The starting design is a nanobody (VHH) that sits against an antibiotic biosynthesis monooxygenase from Micrococcaceae, touching it mainly through CDR2 and CDR3. All structures and shifts in binding described here are computational predictions, not laboratory observations.

Target sequence: MLNPLPDRQETAGVWLMPVFVAKAGHEAELRDALHSLQTLSRNDPGCLEYTVFSDGQRPGTFILFEGWADNEDLEAHNKEVHVKEFLTGAEPLLAVPLAVTPLTPLT

Starting nanobody: QLQLVESGGGLVQAGGSMRLSCAASGFTDIIAMGWHRQAPGKQRELVAKIFGGKTRYDDSVKGRFTISRDNTKNTVYLQMNSLKVEDTAVYYCAATILRGFITNRYWGQGTQVTVSS

In silico complex, binder last:
Amino acid sequence: MLNPLPDRQETAGVWLMPVFVAKAGHEAELRDALHSLQTLSRNDPGCLEYTVFSDGQRPGTFILFEGWADNEDLEAHNKEVHVKEFLTGAEPLLAVPLAVTPLTPLT
Amino acid sequence: QLQLVESGGGLVQAGGSMRLSCAASGFTDIIAMGWHRQAPGKQRELVAKIFGGKTRYDDSVKGRFTISRDNTKNTVYLQMNSLKVEDTAVYYCAATILRGFITNRYWGQGTQVTVSS
């Protein structure tokens, strides 16, 4: 007998694309902060992907591609000290408010 | 053919201990296993999860519950100590697989844990 789940399986993963735009003169500081965030976040449980890219056409713009096994893992990550400290330290470095695009993988 | 089979639930007095087991069969790509619980009238909530040897616990169970996994058997365990009446719930095993960028989470049927005062 199969184990009856109402929907035996569910899509659980969460994929996000935050974009960080540095204030003029703060590009290197933001880059270094993002690099540290990347290193620490890759060790957070449930992290499937956490990679920061520089925008090849817009110096000082950084694009994060992140994936989490489920929303509970993302919520736990957002509560980590390294994330909270990054957001506090990065806010004065940003030229515009942080923009986060949710992504849906194409199947 | 994919199955999660929970065992070990039942009735226990407050302050007691209980061990839950969940065996996964038919899965080849499990990246995480864990336990959620649902008390009457409440939403199902995470209790403990193990992902690649890393563990996470809900704050309400930290220090009292221990999750462990036997990868050779695709089996996850939840050791529950110092049980409280508020731990009373149906406990569900979960297994997560990743194929490409798609994650799917599968649930067991649940096992009742009842903690009496």

Residues are numbered sequentially along each chain, not by an antibody scheme. In CDR3, the backbones of Phe101, Thr103 and Arg105 hydrogen-bond to target strand residues Trp15, Ala12 and Glu10, respectively, and the Phe101 ring rests against target Trp15, Phe65 and Pro105. Binder Lys49, Arg56 and Arg105 face an acidic patch formed by target Glu10, Asp70, Glu72 and Asp73, while binder Phe51 and Lys54 cover the target's stretch from Asn43 to Leu48.

## Design 1: position 105

With p.Arg105Lys in CDR3, predicted binding is about the same, and the start remains the working design. Lysine keeps the backbone hydrogen bond to target Glu10 and the salt bridges to Asp70 and Glu72. Arginine's additional salt bridge and packing with target Glu10 therefore appear dispensable.

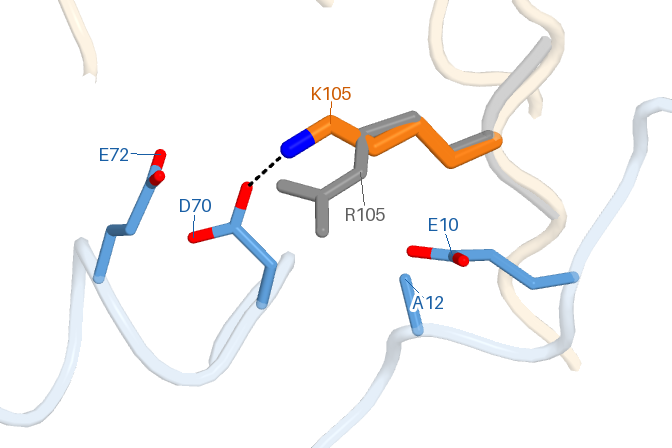
The p.Arg105Lys change, old side chain in gray and new in orange, with target Glu10, Ala12, Asp70 and Glu72 in blue. Here and below, any dashes link polar atoms that lie close in one sampled model; the discussion ignores those that don't recur across predictions.

## Design 2: position 102

The CDR3 change p.Ile102Leu comes out level in the prediction and is not kept. Both isomers lie against target Pro105 and Thr107, suggesting that this contact is indifferent to where the side chain branches.

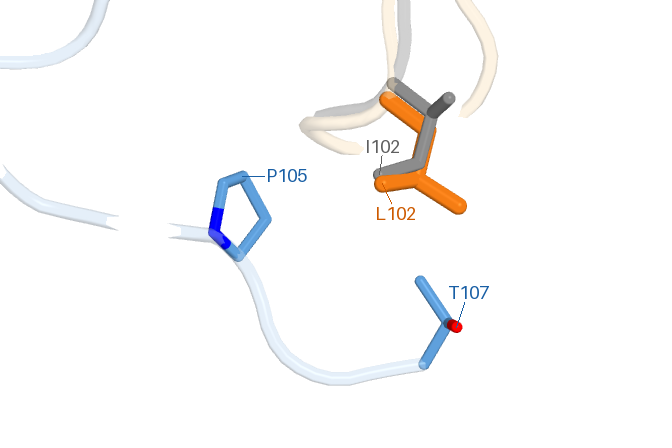
The p.Ile102Leu change beside target Pro105 and Thr107.

## Design 3: position 56

In CDR2, p.Arg56Met makes neither a better nor a poorer predicted binder, so arginine stays. Methionine gives up the salt bridge to target Asp73 and the hydrogen bond to the Pro45 backbone, but still leans on Asp73 and Ala76. Packing may matter more than charge here.

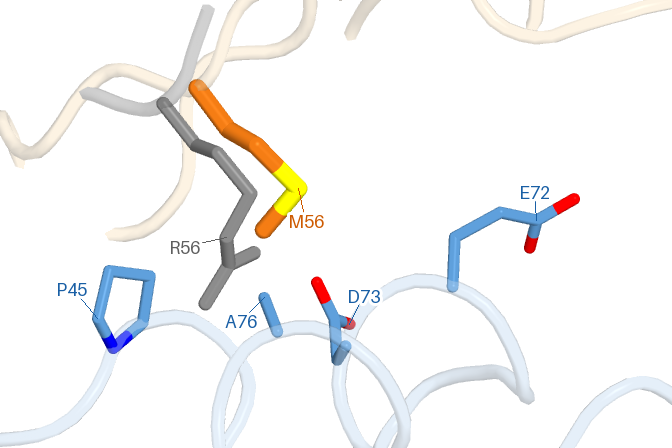
The p.Arg56Met change with target Pro45, Glu72, Asp73 and Ala76.

## Design 4: position 104

The CDR3 change p.Asn104Thr comes out ahead in the prediction and enters the working design. Asparagine only grazes target Gln9, Glu10 and Thr11, and threonine only Gln9 and Glu10, so contacts do not explain the gain. The β-branched threonine may favor an extended backbone that helps its neighbors pair with the target strand.

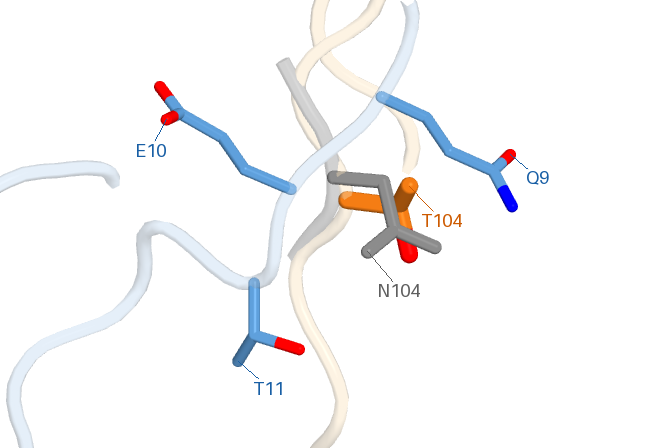
The p.Asn104Thr change near target Gln9, Glu10 and Thr11.

## Design 5: position 103

Next door, p.Thr103Val yields a better predicted binder and is carried forward too. Valine retains the backbone hydrogen bond with target Ala12 and the contacts with Gly13 and Ala69, and now also nestles against Ala12. Exchanging a hydroxyl for a methyl group preserves shape while removing polarity, which plausibly suits this surface of alanine and glycine.

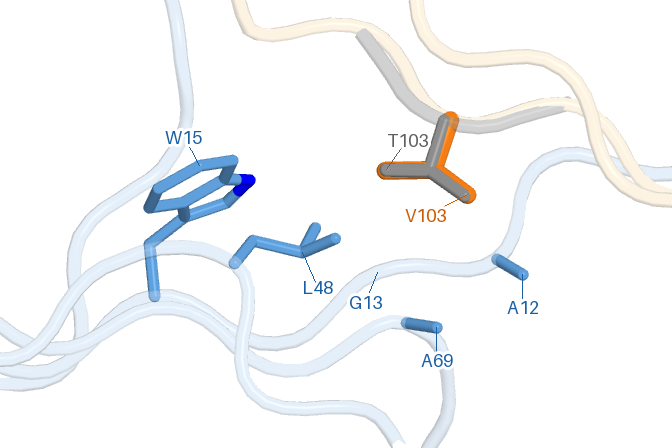
The p.Thr103Val change among target Ala12, Gly13, Trp15, Leu48 and Ala69.

## Design 6: position 104

The prediction puts p.Thr104Pro far behind the working design. Neither residue does more than brush the target, yet the nanobody shifts: its Arg56 loses target Pro45 and Ala76, and its Arg105 loses the salt bridge to target Glu72. Proline's ring restricts the backbone and probably distorts this part of CDR3.

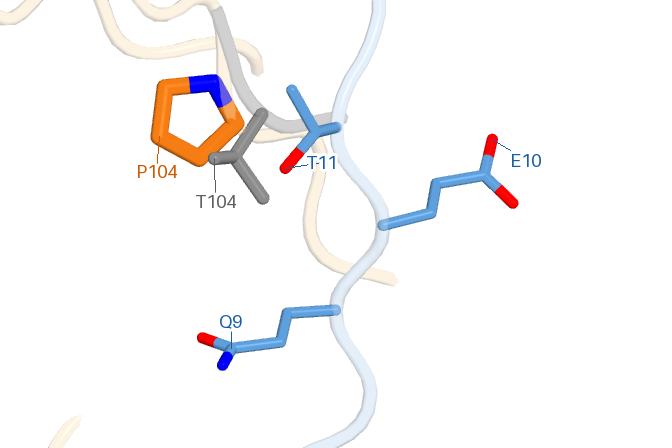
The p.Thr104Pro change near target Gln9, Glu10 and Thr11.

## Design 7: position 98

A much poorer predicted binder results from p.Leu98Trp in CDR3. Tryptophan keeps leucine's contact with target Leu48 and also reaches Trp15, but the nanobody is displaced. Binder Lys49 loses its salt bridge to target Asp70, and binder Phe51 leaves target Leu48. The indole seems too bulky to fit without disturbing CDR2.

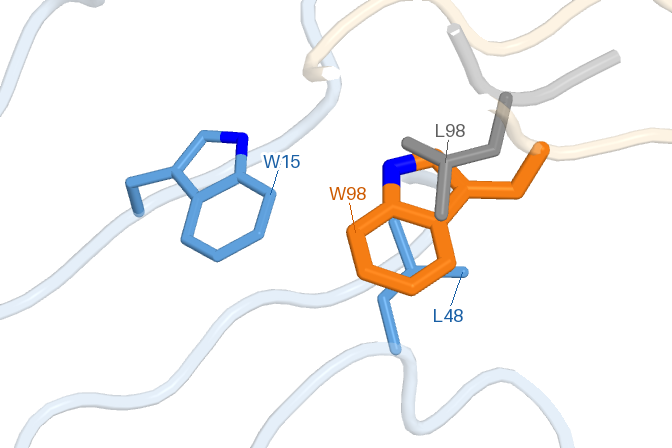
The p.Leu98Trp change with target Trp15 and Leu48.

## Design 8: position 105

The design carrying p.Arg105Tyr falls far behind in the prediction. Tyrosine rests on target Thr11 but cannot replace arginine's salt bridges to Glu10, Asp70 and Glu72. As the nanobody moves, this position's backbone hydrogen bond slips from target Glu10 to Gln9, and binder Phe101 loses its bond to target Trp15. The positive charge likely helps hold CDR3 in register.

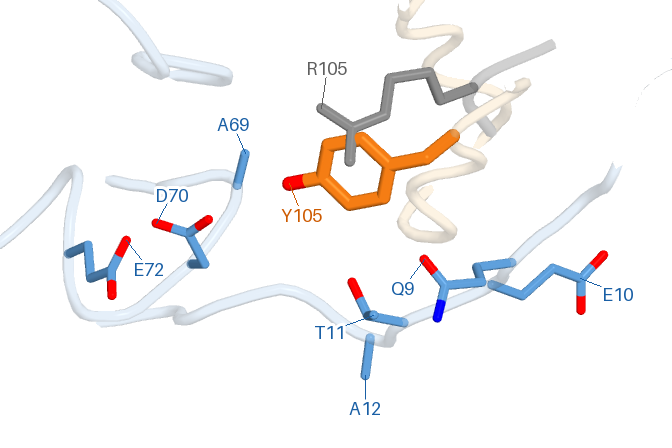
The p.Arg105Tyr change with target Gln9, Glu10, Thr11, Asp70 and Glu72.

## Design 9: position 49

In CDR2, p.Lys49His gives a far poorer predicted binder. Lysine forms salt bridges with target Asp70 and Asp73, whereas histidine offers only a hydrogen bond to Asp73. Shorter and mostly uncharged at neutral pH, histidine is presumably ill matched to these carboxylates.

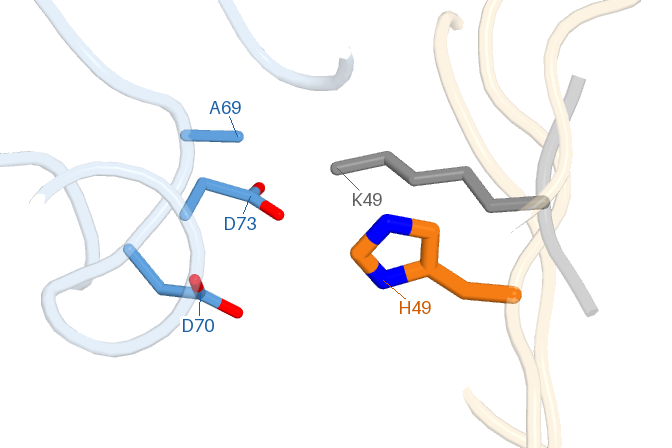
The p.Lys49His change beside target Ala69, Asp70 and Asp73.

## Design 10: position 52

The CDR2 change p.Gly52Arg comes out ahead in the prediction, and the working design becomes p.Gly52Arg/p.Thr103Val/p.Asn104Thr. Glycine has no lasting target contact, and arginine only skims target Cys47 and Leu48. Binder Phe51 gains contact with target Ala69, while binder Lys54 stops pressing against target Asn43. Better seating of the neighboring ring could contribute, but these small differences leave the cause uncertain.

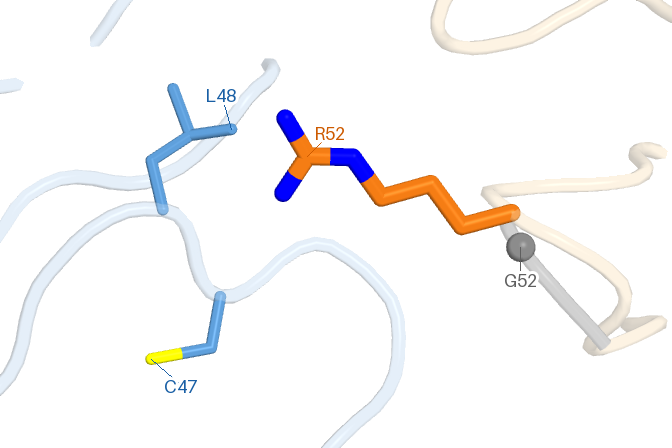
The p.Gly52Arg change near target Cys47 and Leu48.

## Design 11: position 105

With p.Arg105Phe, the nanobody is a much poorer predicted binder. The ring touches target Ala69, but arginine's salt bridges vanish and the backbone pairing moves from target Glu10 to Gln9. In the shifted complex, binder Lys49 also loses target Asp70. The resemblance to tyrosine, set against the tolerance of lysine, points to a need for positive charge.

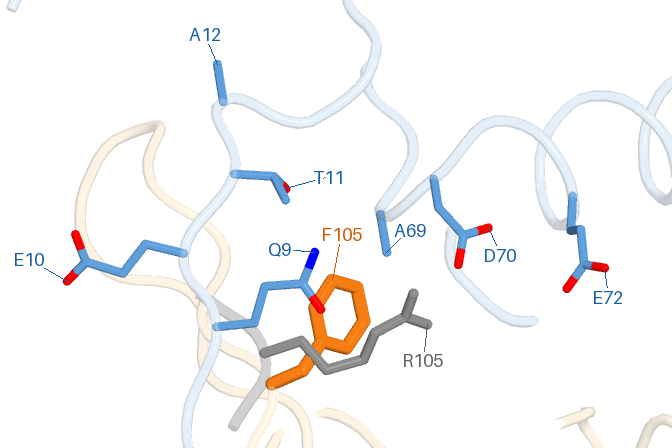
The p.Arg105Phe change with target Gln9, Glu10, Ala69, Asp70 and Glu72.

## Design 12: position 104

The change p.Thr104His trails by a wide margin in the prediction. Histidine lies against target Glu10 and hydrogen-bonds to it, where threonine hardly makes contact. The nanobody shifts, however, breaking the salt bridge from its Lys49 to target Asp70 and the hydrogen bond from its Lys54 to target Asn43. The local gain apparently comes at the expense of the wider fit.

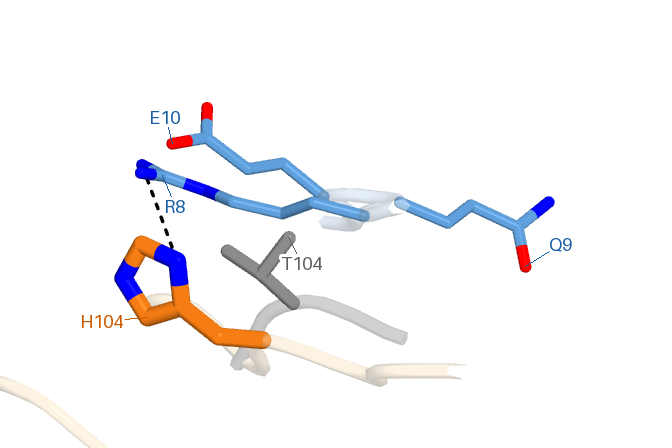
The p.Thr104His change beside target Arg8, Gln9 and Glu10.

## Design 13: position 98

Predicted binding is essentially unmoved by p.Leu98Glu, and leucine is retained. Glutamate still lies against target Leu48, although binder Val103 loses its packing with target Ala12. Taken with the tryptophan variant, this suggests that size matters more than polarity here.

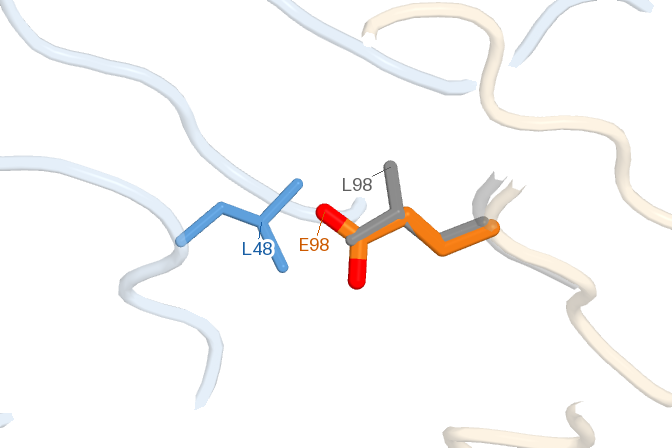
The p.Leu98Glu change next to target Leu48.

## Design 14: position 103

The change p.Val103Arg comes out far behind in the prediction. The nanobody cannot be placed reliably on the target, so no new contacts can be described. Valine fits closely against target Ala12, Gly13 and Ala69, where a long, charged side chain probably lacks room.

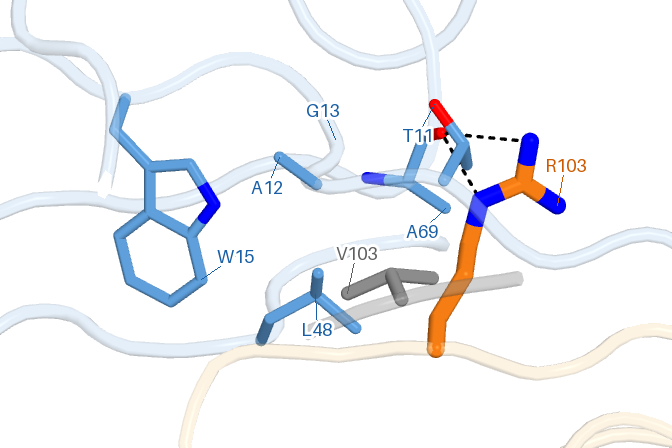
The p.Val103Arg change with target Ala12, Gly13, Trp15, Leu48 and Ala69.

## Design 15: position 103

Introducing p.Val103Lys likewise produces a far poorer predicted binder, with no dependable model of the complex. Lysine is slimmer than arginine, but would still bring length and charge to the small nonpolar site that valine occupies.

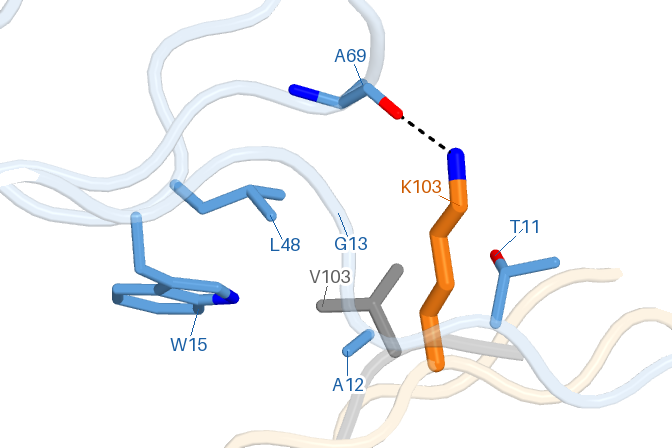
The p.Val103Lys change with target Ala12, Gly13, Trp15, Leu48 and Ala69.

## Design 16: position 103

The design with p.Val103Leu comes out behind in the prediction, though less severely than the charged variants. Leucine keeps valine's contacts and extends to target Trp15 and Leu48. Meanwhile, binder Leu98 loses target Leu48, and binder Phe51 trades target Pro45 for Cys47. The larger side chain seems to crowd its neighbors.

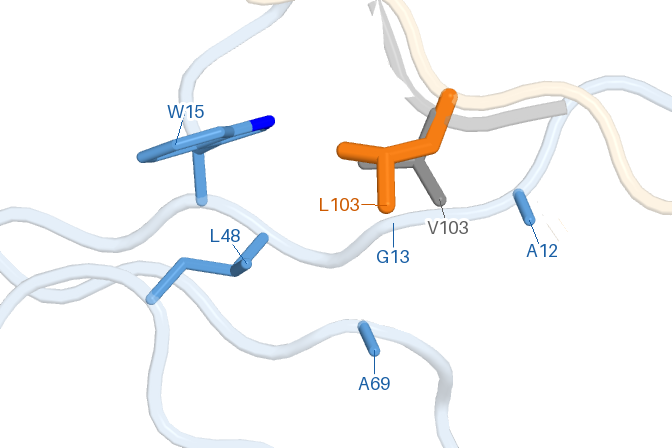
The p.Val103Leu change among target Ala12, Gly13, Trp15, Leu48 and Ala69.

## Design 17: position 51

In CDR2, p.Phe51Gly makes a poorer predicted binder. Phenylalanine covers target Pro45, Gly46, Leu48 and Ala69, while glycine scarcely reaches Pro45. The nanobody shifts, losing the salt bridge from its Lys49 to target Asp70 and hydrogen bonds to target Asn43 and Trp15. The ring may thus steady both binding loops.

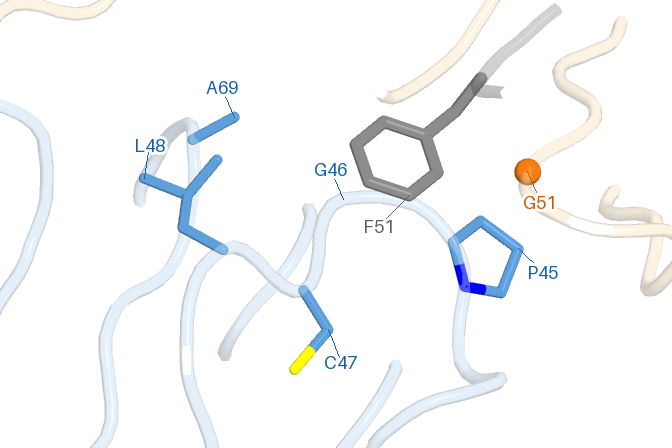
The p.Phe51Gly change with target Pro45, Gly46, Cys47, Leu48 and Ala69.

## The resulting design and the target's preferences

The best design overall is p.Gly52Arg/p.Thr103Val/p.Asn104Thr, a far better predicted binder than the start, with a confidently modelled interface.

Final nanobody: QLQLVESGGGLVQAGGSMRLSCAASGFTDIIAMGWHRQAPGKQRELVAKIFRGKTRYDDSVKGRFTISRDNTKNTVYLQMNSLKVEDTAVYYCAATILRGFIVTRYWGQGTQVTVSS

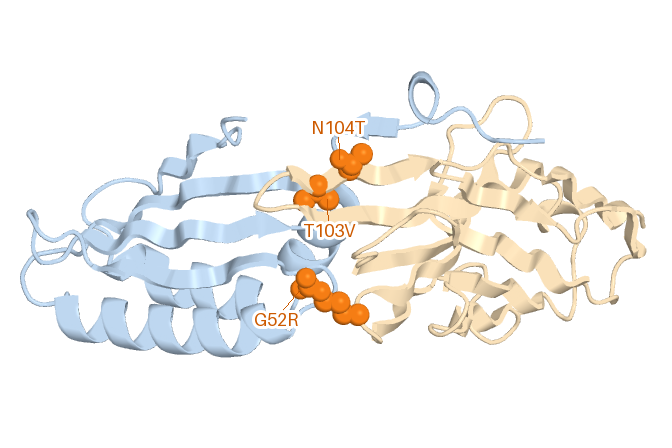
The whole final complex, with the target in pale blue, the binder in pale orange and side chains that differ from the start as orange spheres.

The predictions favor long, positively charged side chains facing the target's acidic patch: lysine at binder position 49, and arginine or lysine at 105. They also favor a compact nonpolar valine at 103 and a phenylalanine at 51 to cover the target loop. Threonine at 104 and arginine at 52 help with little direct contact, perhaps by shaping the binder's loops. Binder Phe101 stays seated against target Trp15, Phe65 and Pro105, although no change tests its importance.

There is some latitude at binder positions 56, 98 and 102, which accept methionine, glutamate and leucine, respectively. The predictions disfavor uncharged aromatics at 105, histidine at 49, larger or positively charged residues at 103, proline or histidine at 104, tryptophan at 98 and removal of the ring at 51. Above all, they favor side chains that keep CDR3 in register with the target strand while preserving the salt bridges around target Asp70.